Client: The target is a TPM domain-containing protein from Luteibacter: MMEMQRITTNLFGAWFQIGKQFPKSALDAIAASVAAGEKTHRGELRVAVESRLPFAAVTDGVTARDRAADLFAHLRVWDTEENCGVLLYVLLAEHRIEIVADRGIARKVSAAEWEAITSHMRDEFAKGHYREAVVTGVDEAGALLARHFPADGTPRTNELPDQPLLL

The starting binder is a nanobody: QVQLQESGGGLVQPGGSLRLSCAASGSIFGIYLNGWYRQAPGKQREQVATIYESGATNYADSVKGRFTISRDNAKNTVYLQMNSLKPEDTAVYYCNAVVSLDVYTFELSWGQGTQVTVSS

The two are predicted to dock like this:
């Protein structure tokens, strides 16, 4: 059965929250953090911020984790030489954070390390500091990537900007 | 490591039907997403149908009403029922799966593909 609370939550939070919490300056700061990390590691950090789920998705029972799986596939987080991609997904309306990693980075990073990142982000969300939460997640995930998959000095070919995907 | 095996492809006349299967094997904590994709000669691989753990589905416009994706969770198998086949459906069909290996780990796996040919 579809929860009435999820329907209400996704109807009211999306448009105004994303505009107020992620102005162009905030998106630029996040992109700069991702780009800075790219200079330190060989991995792929993808950031997606979604204001709310579409109404049809909510009524069909799609969860934030289902959405993270979809983004993992479509943003090609799986498509790295050493399986070292990481997706940082935030669903603002439901206050959900999903960090999911490919196998290469996951073999080197403990569940406690991932939980520490999500806990730090969640603390910022609880204070209404949504952009700060995302920047914290980007910086800490980037540090983990740099530690386990440091850059080798070879210029990286990047097909796309590291701009967060805003949905 | 998760492995995917497609089956059910073949040659069929226009208007005919085929049912593709994709069986997943290996160490699986849970399957969050299954998809069917196709690639015709000289074209890029395109999404055909997706099914989520929730049971929600999504289809490309070109196959809506003709194709149905379904999943048997007990067998870790996803199906694509293809009806009213047209020559433009001719392609290699690939399945994939996003599999959770643990709370923070996903793996995306692809099958090797199965040929579907709709003869004119």
């Amino acid at each position: 059965m579809m929860e009435m609370q999820r329907i209400t939550t996704n109807l009211f939070g999306a448009w105004f929250q994303i505009g107020k919490q992620f102005p162009k300056s905030a998106l630029d700061a996040i992109a700069a953090s991702v780009a800075a990390g790219e200079k330190t590691h060989r991995g792929e950090l993808r950031v997606a911020v979604e204001s709310r789920l579409p109404f049809a998705a909510v009524t069909d029972g799609v969860t934030a984790r289902d959405r993270a799986a979809d983004l993992f596939a479509h943003l090609r987080v799986w498509d790295t030489e050493e399986n070292c991609g990481v997706l940082l997904y935030v669903l603002l309306a439901e206050h959900r954070i999903e960090i999911v990693a490919d196998r290469g980075i996951a073999r080197k990073v403990s569940a406690a390390e991932w939980e520490a990142i999500t806990s730090h982000m969640r603390d910022e969300f609880a204070k209404g500091h949504y952009r700060e939460a995302v920047v914290t997640g980007v910086d800490e995930a980037g540090a983990l990537l740099a530690r386990h998959f440091p850059a080798d000095g070879t210029p990286r070919t990047n097909e796309l900007p590291d701009q967060p995907l805003l949905l | 490591q998760v492995q995917l095996q497609e089956s059910g492809g073949g040659l069929v006349q226009p208007g005919g039907s085929l049912r593709l299967s994709c069986a997943a094997s290996g160490s699986i904590f849970g399957i969050y997403l299954n998809g069917w994709y196709r690639q015709a000669p000289g074209k890029q691989r395109e999404q055909v149908a997706t099914i989520y753990e929730s049971g929600a589905t999504n289809y490309a416009d070109s196959v809506k009403g003709r194709f149905t994706i379904s999943r048997d969770n007990a067998k870790n198998t996803v199906y694509l029922q293809m009806n009213s086949l047209k020559p433009e459906d001719t392609a290699v069909y690939y399945c994939n799966a996003v599999v959770s290996l643990d709370v923070y780990t996903f793996e995306l796996s692809w099958g090797q593909g199965t040929q579907v040919t709709v003869s004119s």

Consultant: Every structure and outcome here is computed rather than measured.

Client: Weaker or stronger: the binder with tyrosine in place of Val103, numbering sequentially along each chain?

Consultant: Neither, by prediction, so the starting design remains the parent, our best so far. This CDR3 residue keeps its backbone hydrogen bond to target Arg65, while the new ring leans on that arginine and hydrogen-bonds to target Glu98. Binder Asp102 loses its own backbone bond to Arg65, which may offset the gains.

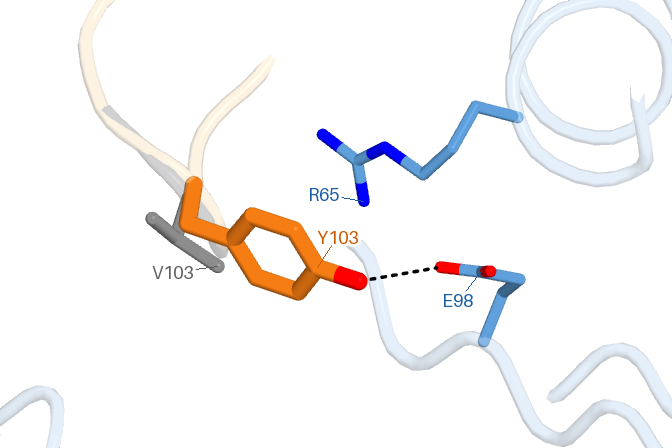
Tyrosine in place of Val103 near target Arg65 and Glu98, with the old side chain gray, the new one orange and target residues blue. In every panel, a dashed line is a polar contact in that particular model; the description keeps to bonds found in a majority of the models.

Client: Is this binder improved by arginine in place of Tyr104?

Consultant: It appears not; predicted binding worsens sharply, and the parent stays. This CDR3 tyrosine nestles against target Ile99, Ala111 and Trp114, hydrogen-bonds to Glu115 and pairs backbones with Ala101. With arginine, no reliable bound structure emerges. A flexible, charged side chain probably suits that largely nonpolar pocket poorly, even with a glutamate nearby.

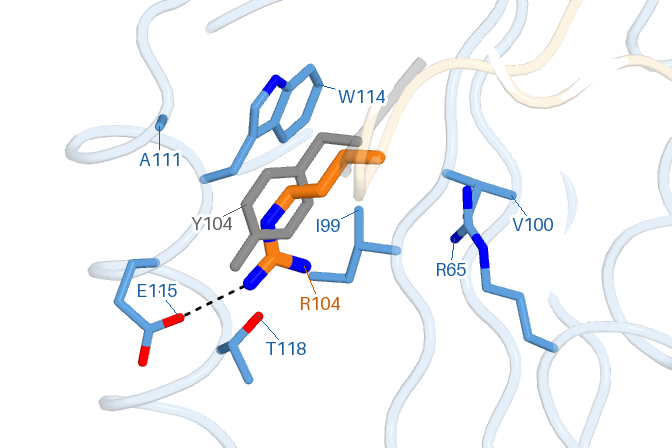
Arginine in place of Tyr104, with target Ile99, Ala111, Trp114 and Glu115.

Client: Is isoleucine in place of Thr57, with phenylalanine in place of Tyr104, an upgrade?

Consultant: Yes, a predicted upgrade, and it becomes the parent. Binder position 57, in CDR2, has no lasting target contact either way. Phe104 keeps the pocket contacts and backbone pairing, and rests against target Glu115 instead of hydrogen-bonding to it. The hydroxyl seems dispensable, though neither mutation can be credited alone.

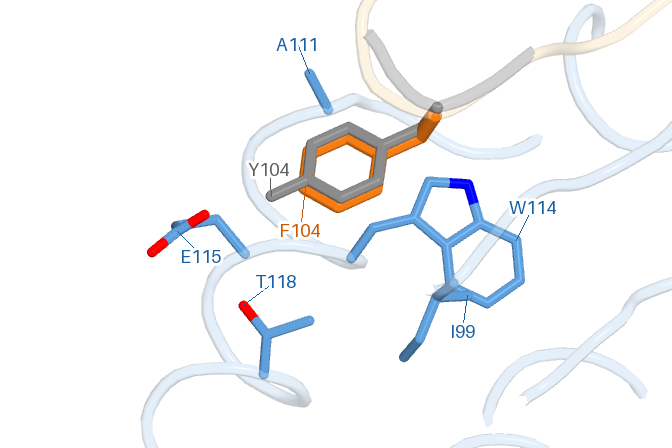
Phenylalanine in place of Tyr104, with target Ile99, Ala111, Trp114 and Glu115.

Client: Does lysine in place of Tyr52, with aspartate in place of Leu101, improve binding, or is it a liability?

Consultant: It's a predicted liability, so we keep the parent. In CDR2, lysine still reaches target Asp66 and Asp70 and adds Val62, but it loses tyrosine's hydrogen bond to Asp70 and forms no salt bridge. In CDR3, aspartate gives up leucine's contact with target Arg103. Both charges look complementary to the target, yet neither finds a partner.

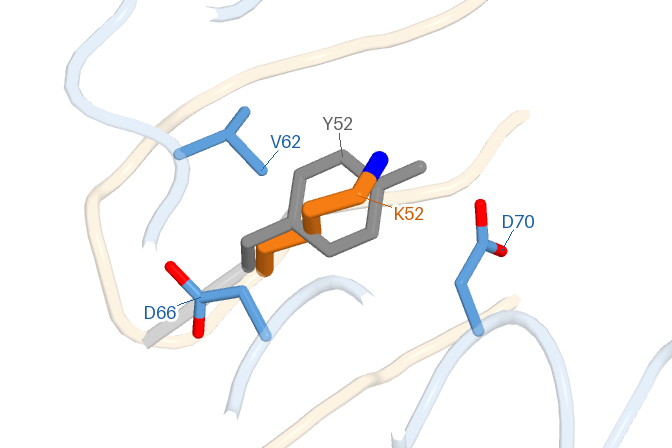
Lysine in place of Tyr52, with target Val62, Asp66 and Asp70.

Client: Weaker or stronger: the binder with tyrosine in place of Ala56 and phenylalanine in place of Val98?

Consultant: Neither, in the predictions, and the parent stands. The CDR2 alanine only grazes target Asp60 and Val62; tyrosine covers both, plus the target's Ala56 and Ala57. In CDR3, Phe98 extends from target Ala69 to Phe72 and Ala73, and framework Tyr37 gains contacts too. However, binder Tyr32, Phe106 and Glu107 lose touch with target Arg65, Phe72 and Arg103, respectively. The added bulk seems merely to redistribute contact.

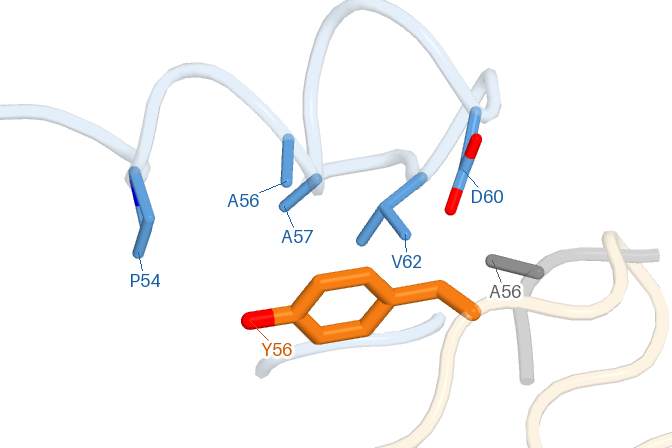
Tyrosine in place of binder Ala56, with target Ala56, Ala57, Asp60 and Val62.

Client: Is this binder improved by isoleucine in place of Leu101 and leucine in place of Phe104?

Consultant: It appears not; computed binding is much worse, and both are dropped. In the parent, Leu101 lies against target Arg103 and Phe104 occupies the pocket by target Trp114. The variant has no dependable placement. Leucine may fill the pocket less well than a ring, or isoleucine's branching may disturb CDR3.

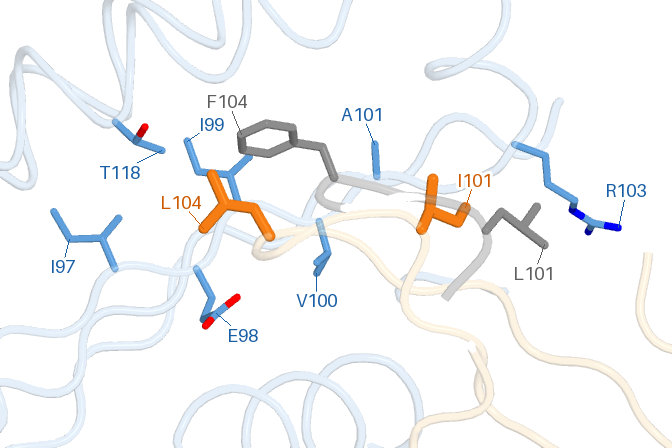
Isoleucine in place of Leu101 and leucine in place of Phe104, laid onto the parent's pose, with target Ile99, Ala101 and Arg103.

Client: Is arginine in place of Ser54, with tyrosine in place of Val98, an upgrade?

Consultant: No, a large predicted downgrade, so the parent holds. Its Ser54, in CDR2, hydrogen-bonds to target Asp66, and its Val98 touches target Ala69. The variant cannot be placed with confidence. Since phenylalanine was tolerated at 98, size alone there is an unlikely cause; the added hydroxyl or the long arginine may be responsible.

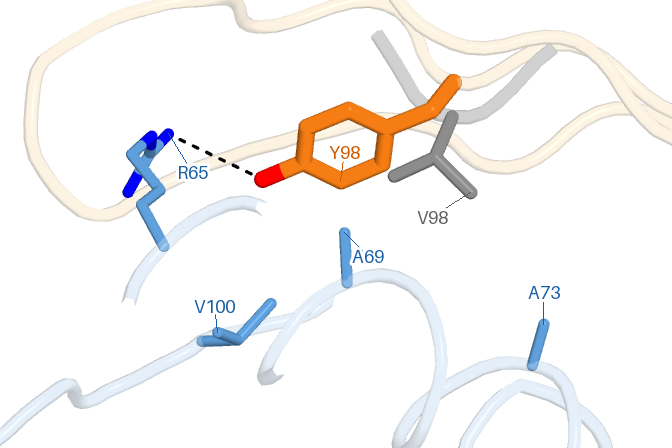
Tyrosine in place of Val98, with target Arg65, Ala69, Ala73 and Val100.

Client: Does proline in place of Asp102 improve binding, or is it a liability?

Consultant: It's a severe liability in the model, and is not kept. This CDR3 aspartate hydrogen-bonds to target Arg65 through its backbone, and with proline no convincing complex forms. That bond vanished harmlessly in the first trial, so the likelier problem is that proline's rigid ring distorts the loop.

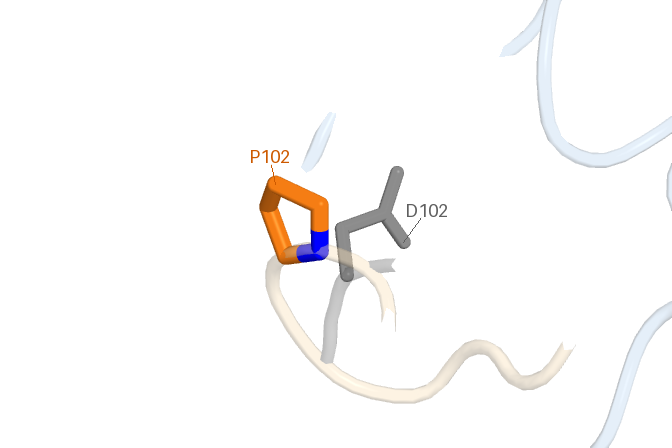
Proline in place of binder Asp102, with no target residue close enough to draw.

Client: Weaker or stronger: the binder with methionine in place of Tyr32?

Consultant: Stronger, by prediction, making this the new parent. In CDR1, the parent's tyrosine touches only target Arg65, whereas methionine also reaches Ala69. A flexible, nonpolar side chain may fit this helix face better. The gain comes even though binder Ser100 and Asp102 lose their hydrogen bonds to Arg65 in this structure.

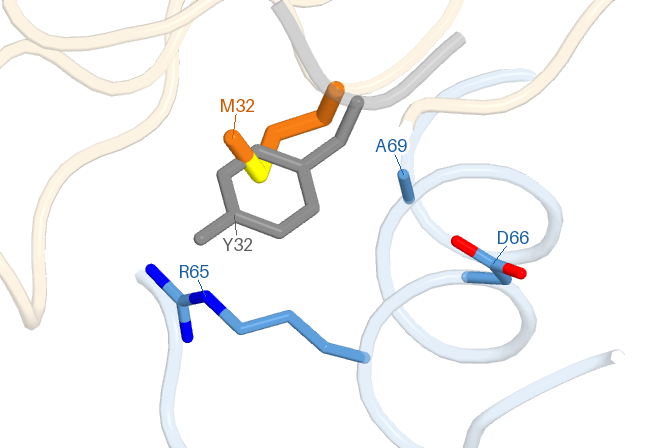
Methionine in place of Tyr32, with target Arg65, Asp66 and Ala69.

Client: Is this binder improved by leucine in place of Phe29 and alanine in place of Val99?

Consultant: It appears so in the predictions, and both carry forward. Neither position, in CDR1 and CDR3 respectively, holds a steady target contact before or after. Elsewhere, binder Leu33 and Gln47 engage target Asp70 and Tyr52 reaches target Val62, while Ser54 loses its bond to target Asp66. Smaller side chains may let the loops settle differently, but the contacts offer no direct explanation.

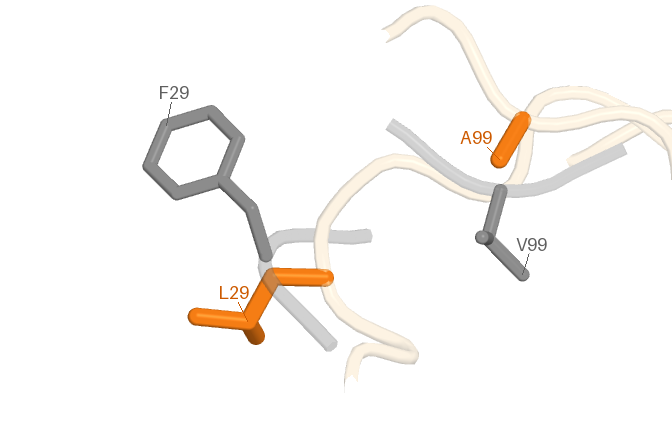
Leucine in place of Phe29 and alanine in place of Val99, with the old binder laid onto the new pose and no target residue close enough to draw.

Client: Is glutamate in place of Tyr52, with tyrosine in place of Phe106, an upgrade?

Consultant: No, a steep computed downgrade, and the parent is retained. Glu52 forms a salt bridge with target Arg67 but sits near the like-charged Asp70. In CDR3, Tyr106 hydrogen-bonds to target Arg65 but loses phenylalanine's contacts with Ala68 and Phe72. The binder shifts and, despite new contacts elsewhere, its Met32 and Leu33 lose contacts with the target helix. Charge repulsion and poorer packing could both contribute.

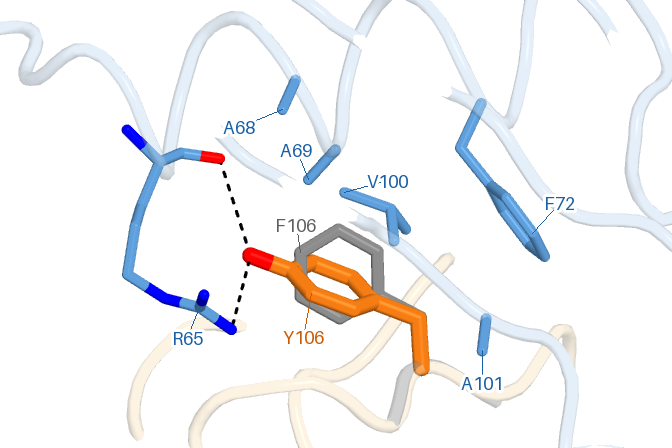
Tyrosine in place of Phe106, with target Arg65, Ala68, Ala69, Phe72 and Val100.

Client: Does lysine in place of Met32, with glutamate in place of Asp102, improve binding, or is it a liability?

Consultant: Neither; it's predicted to be neutral, leaving the parent unchanged. Lysine trades methionine's packing against target Arg65 and Ala69 for a salt bridge with Asp66, which binder Glu53 now approaches with a like charge. Glu102 preserves the backbone bond to Arg65, as expected of a contact that needs no particular side chain.

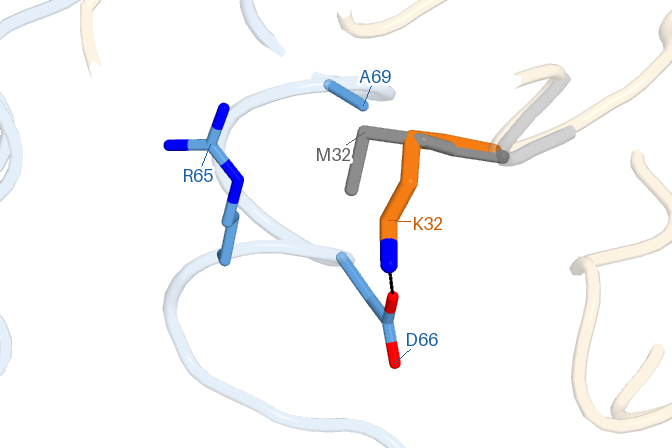
Lysine in place of Met32, with target Arg65, Asp66 and Ala69.

Client: Weaker or stronger: the binder with leucine in place of Phe106?

Consultant: Neither, as modelled, so phenylalanine stays. Leucine lets go of target Arg65 and Ala68 but retains Ala69, Phe72, Val100 and the backbone pairing with Ala101. This site seems to need nonpolar bulk more than an aromatic ring.

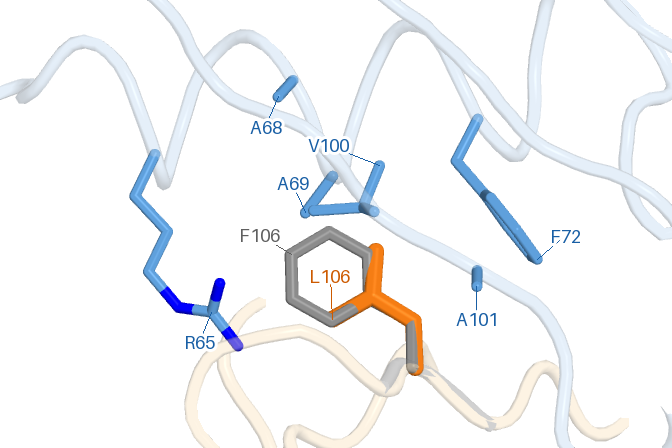
Leucine in place of Phe106, with target Arg65, Ala68, Ala69, Phe72 and Val100.

Client: Is this binder improved by isoleucine in place of Phe104 and leucine in place of Thr105?

Consultant: It appears not; predicted binding worsens, and the parent stands. Ile104 keeps target Ile99, Trp114 and the backbone pairing and picks up Val100, but no longer reaches Ala111 or Glu115. Leu105 adds target Arg107 to threonine's contacts with Arg103 and Ala106, while binder Leu101 loses Arg103. This again suggests that position 104 prefers a ring, though the mutation is not isolated.

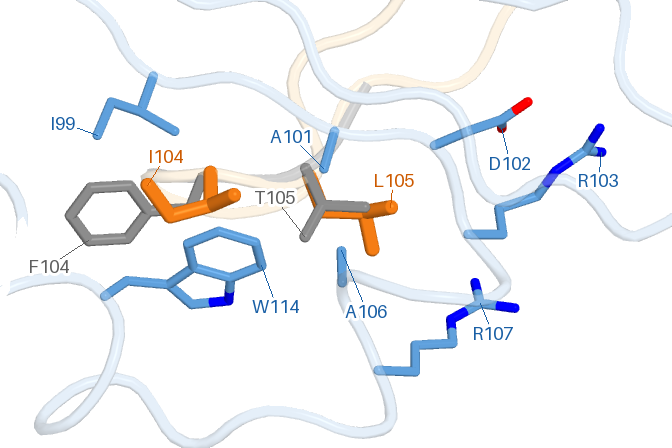
Isoleucine in place of Phe104 and leucine in place of Thr105, with target Ile99, Arg103, Ala106, Arg107 and Trp114.

Client: Is alanine in place of Ser100, with tyrosine in place of Phe106, an upgrade?

Consultant: No, a predicted downgrade, and neither is kept. In CDR3, alanine cannot make the hydrogen bond to target Arg65 that serine shows in this parent. Tyr106 also loses Arg65, along with Ala68. Leucine shed those same contacts without penalty, so the missing serine bond or a hydroxyl in a nonpolar site is the likelier cost.

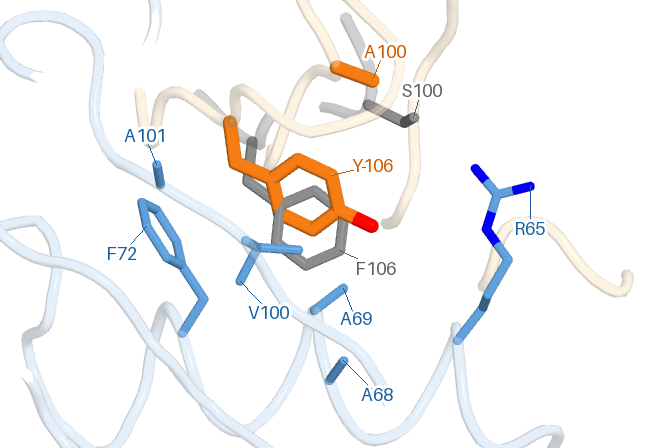
Alanine in place of Ser100 and tyrosine in place of Phe106, with target Arg65, Ala68, Ala69 and Phe72.

Client: Which design is best overall?

Consultant: The one carrying Leu29, Met32, Ile57, Ala99 and Phe104, which is predicted to bind far better than the start, with a confidently modelled interface: QVQLQESGGGLVQPGGSLRLSCAASGSILGIMLNGWYRQAPGKQREQVATIYESGAINYADSVKGRFTISRDNAKNTVYLQMNSLKPEDTAVYYCNAVASLDVFTFELSWGQGTQVTVSS

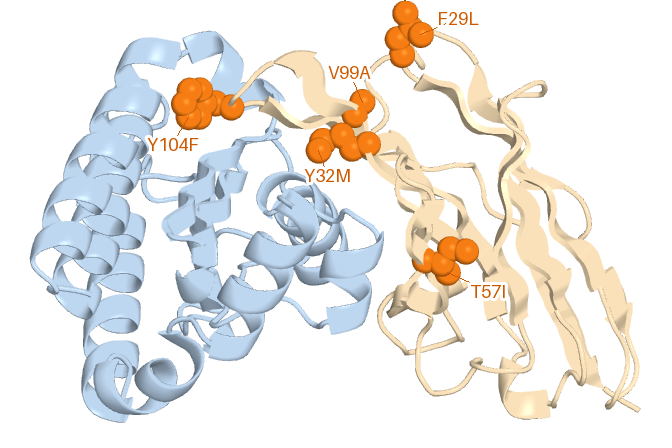
The whole final complex, with the target pale blue, the binder pale orange and side chains that differ from the start as orange spheres.

Client: What does this target want from a binder?

Consultant: The predictions favor a CDR3 whose positions 104 and 106 pair backbones with target Ala101. Position 104 does best with an aromatic ring beside target Ile99, Ala111 and Trp114. Position 106 takes phenylalanine or leucine against target Ala69, Phe72 and Val100. Around them, binder Ser100 hydrogen-bonds to target Arg65, Leu101 and Glu107 engage target Arg103, and Leu108 and Trp110 meet target Trp78.

Along the target helix bearing Arg65 to Asp70, the predictions favor methionine at binder position 32 and keeping Tyr52, with smaller side chains at 29 and 99 as a pair. They disfavor arginine at 104 and proline at 102. Less certainly, because the mutations came in pairs, they disfavor aliphatic residues at 104, tyrosine at 106 and charge at 52. Extra contacts or a new salt bridge do not in themselves bring a predicted gain.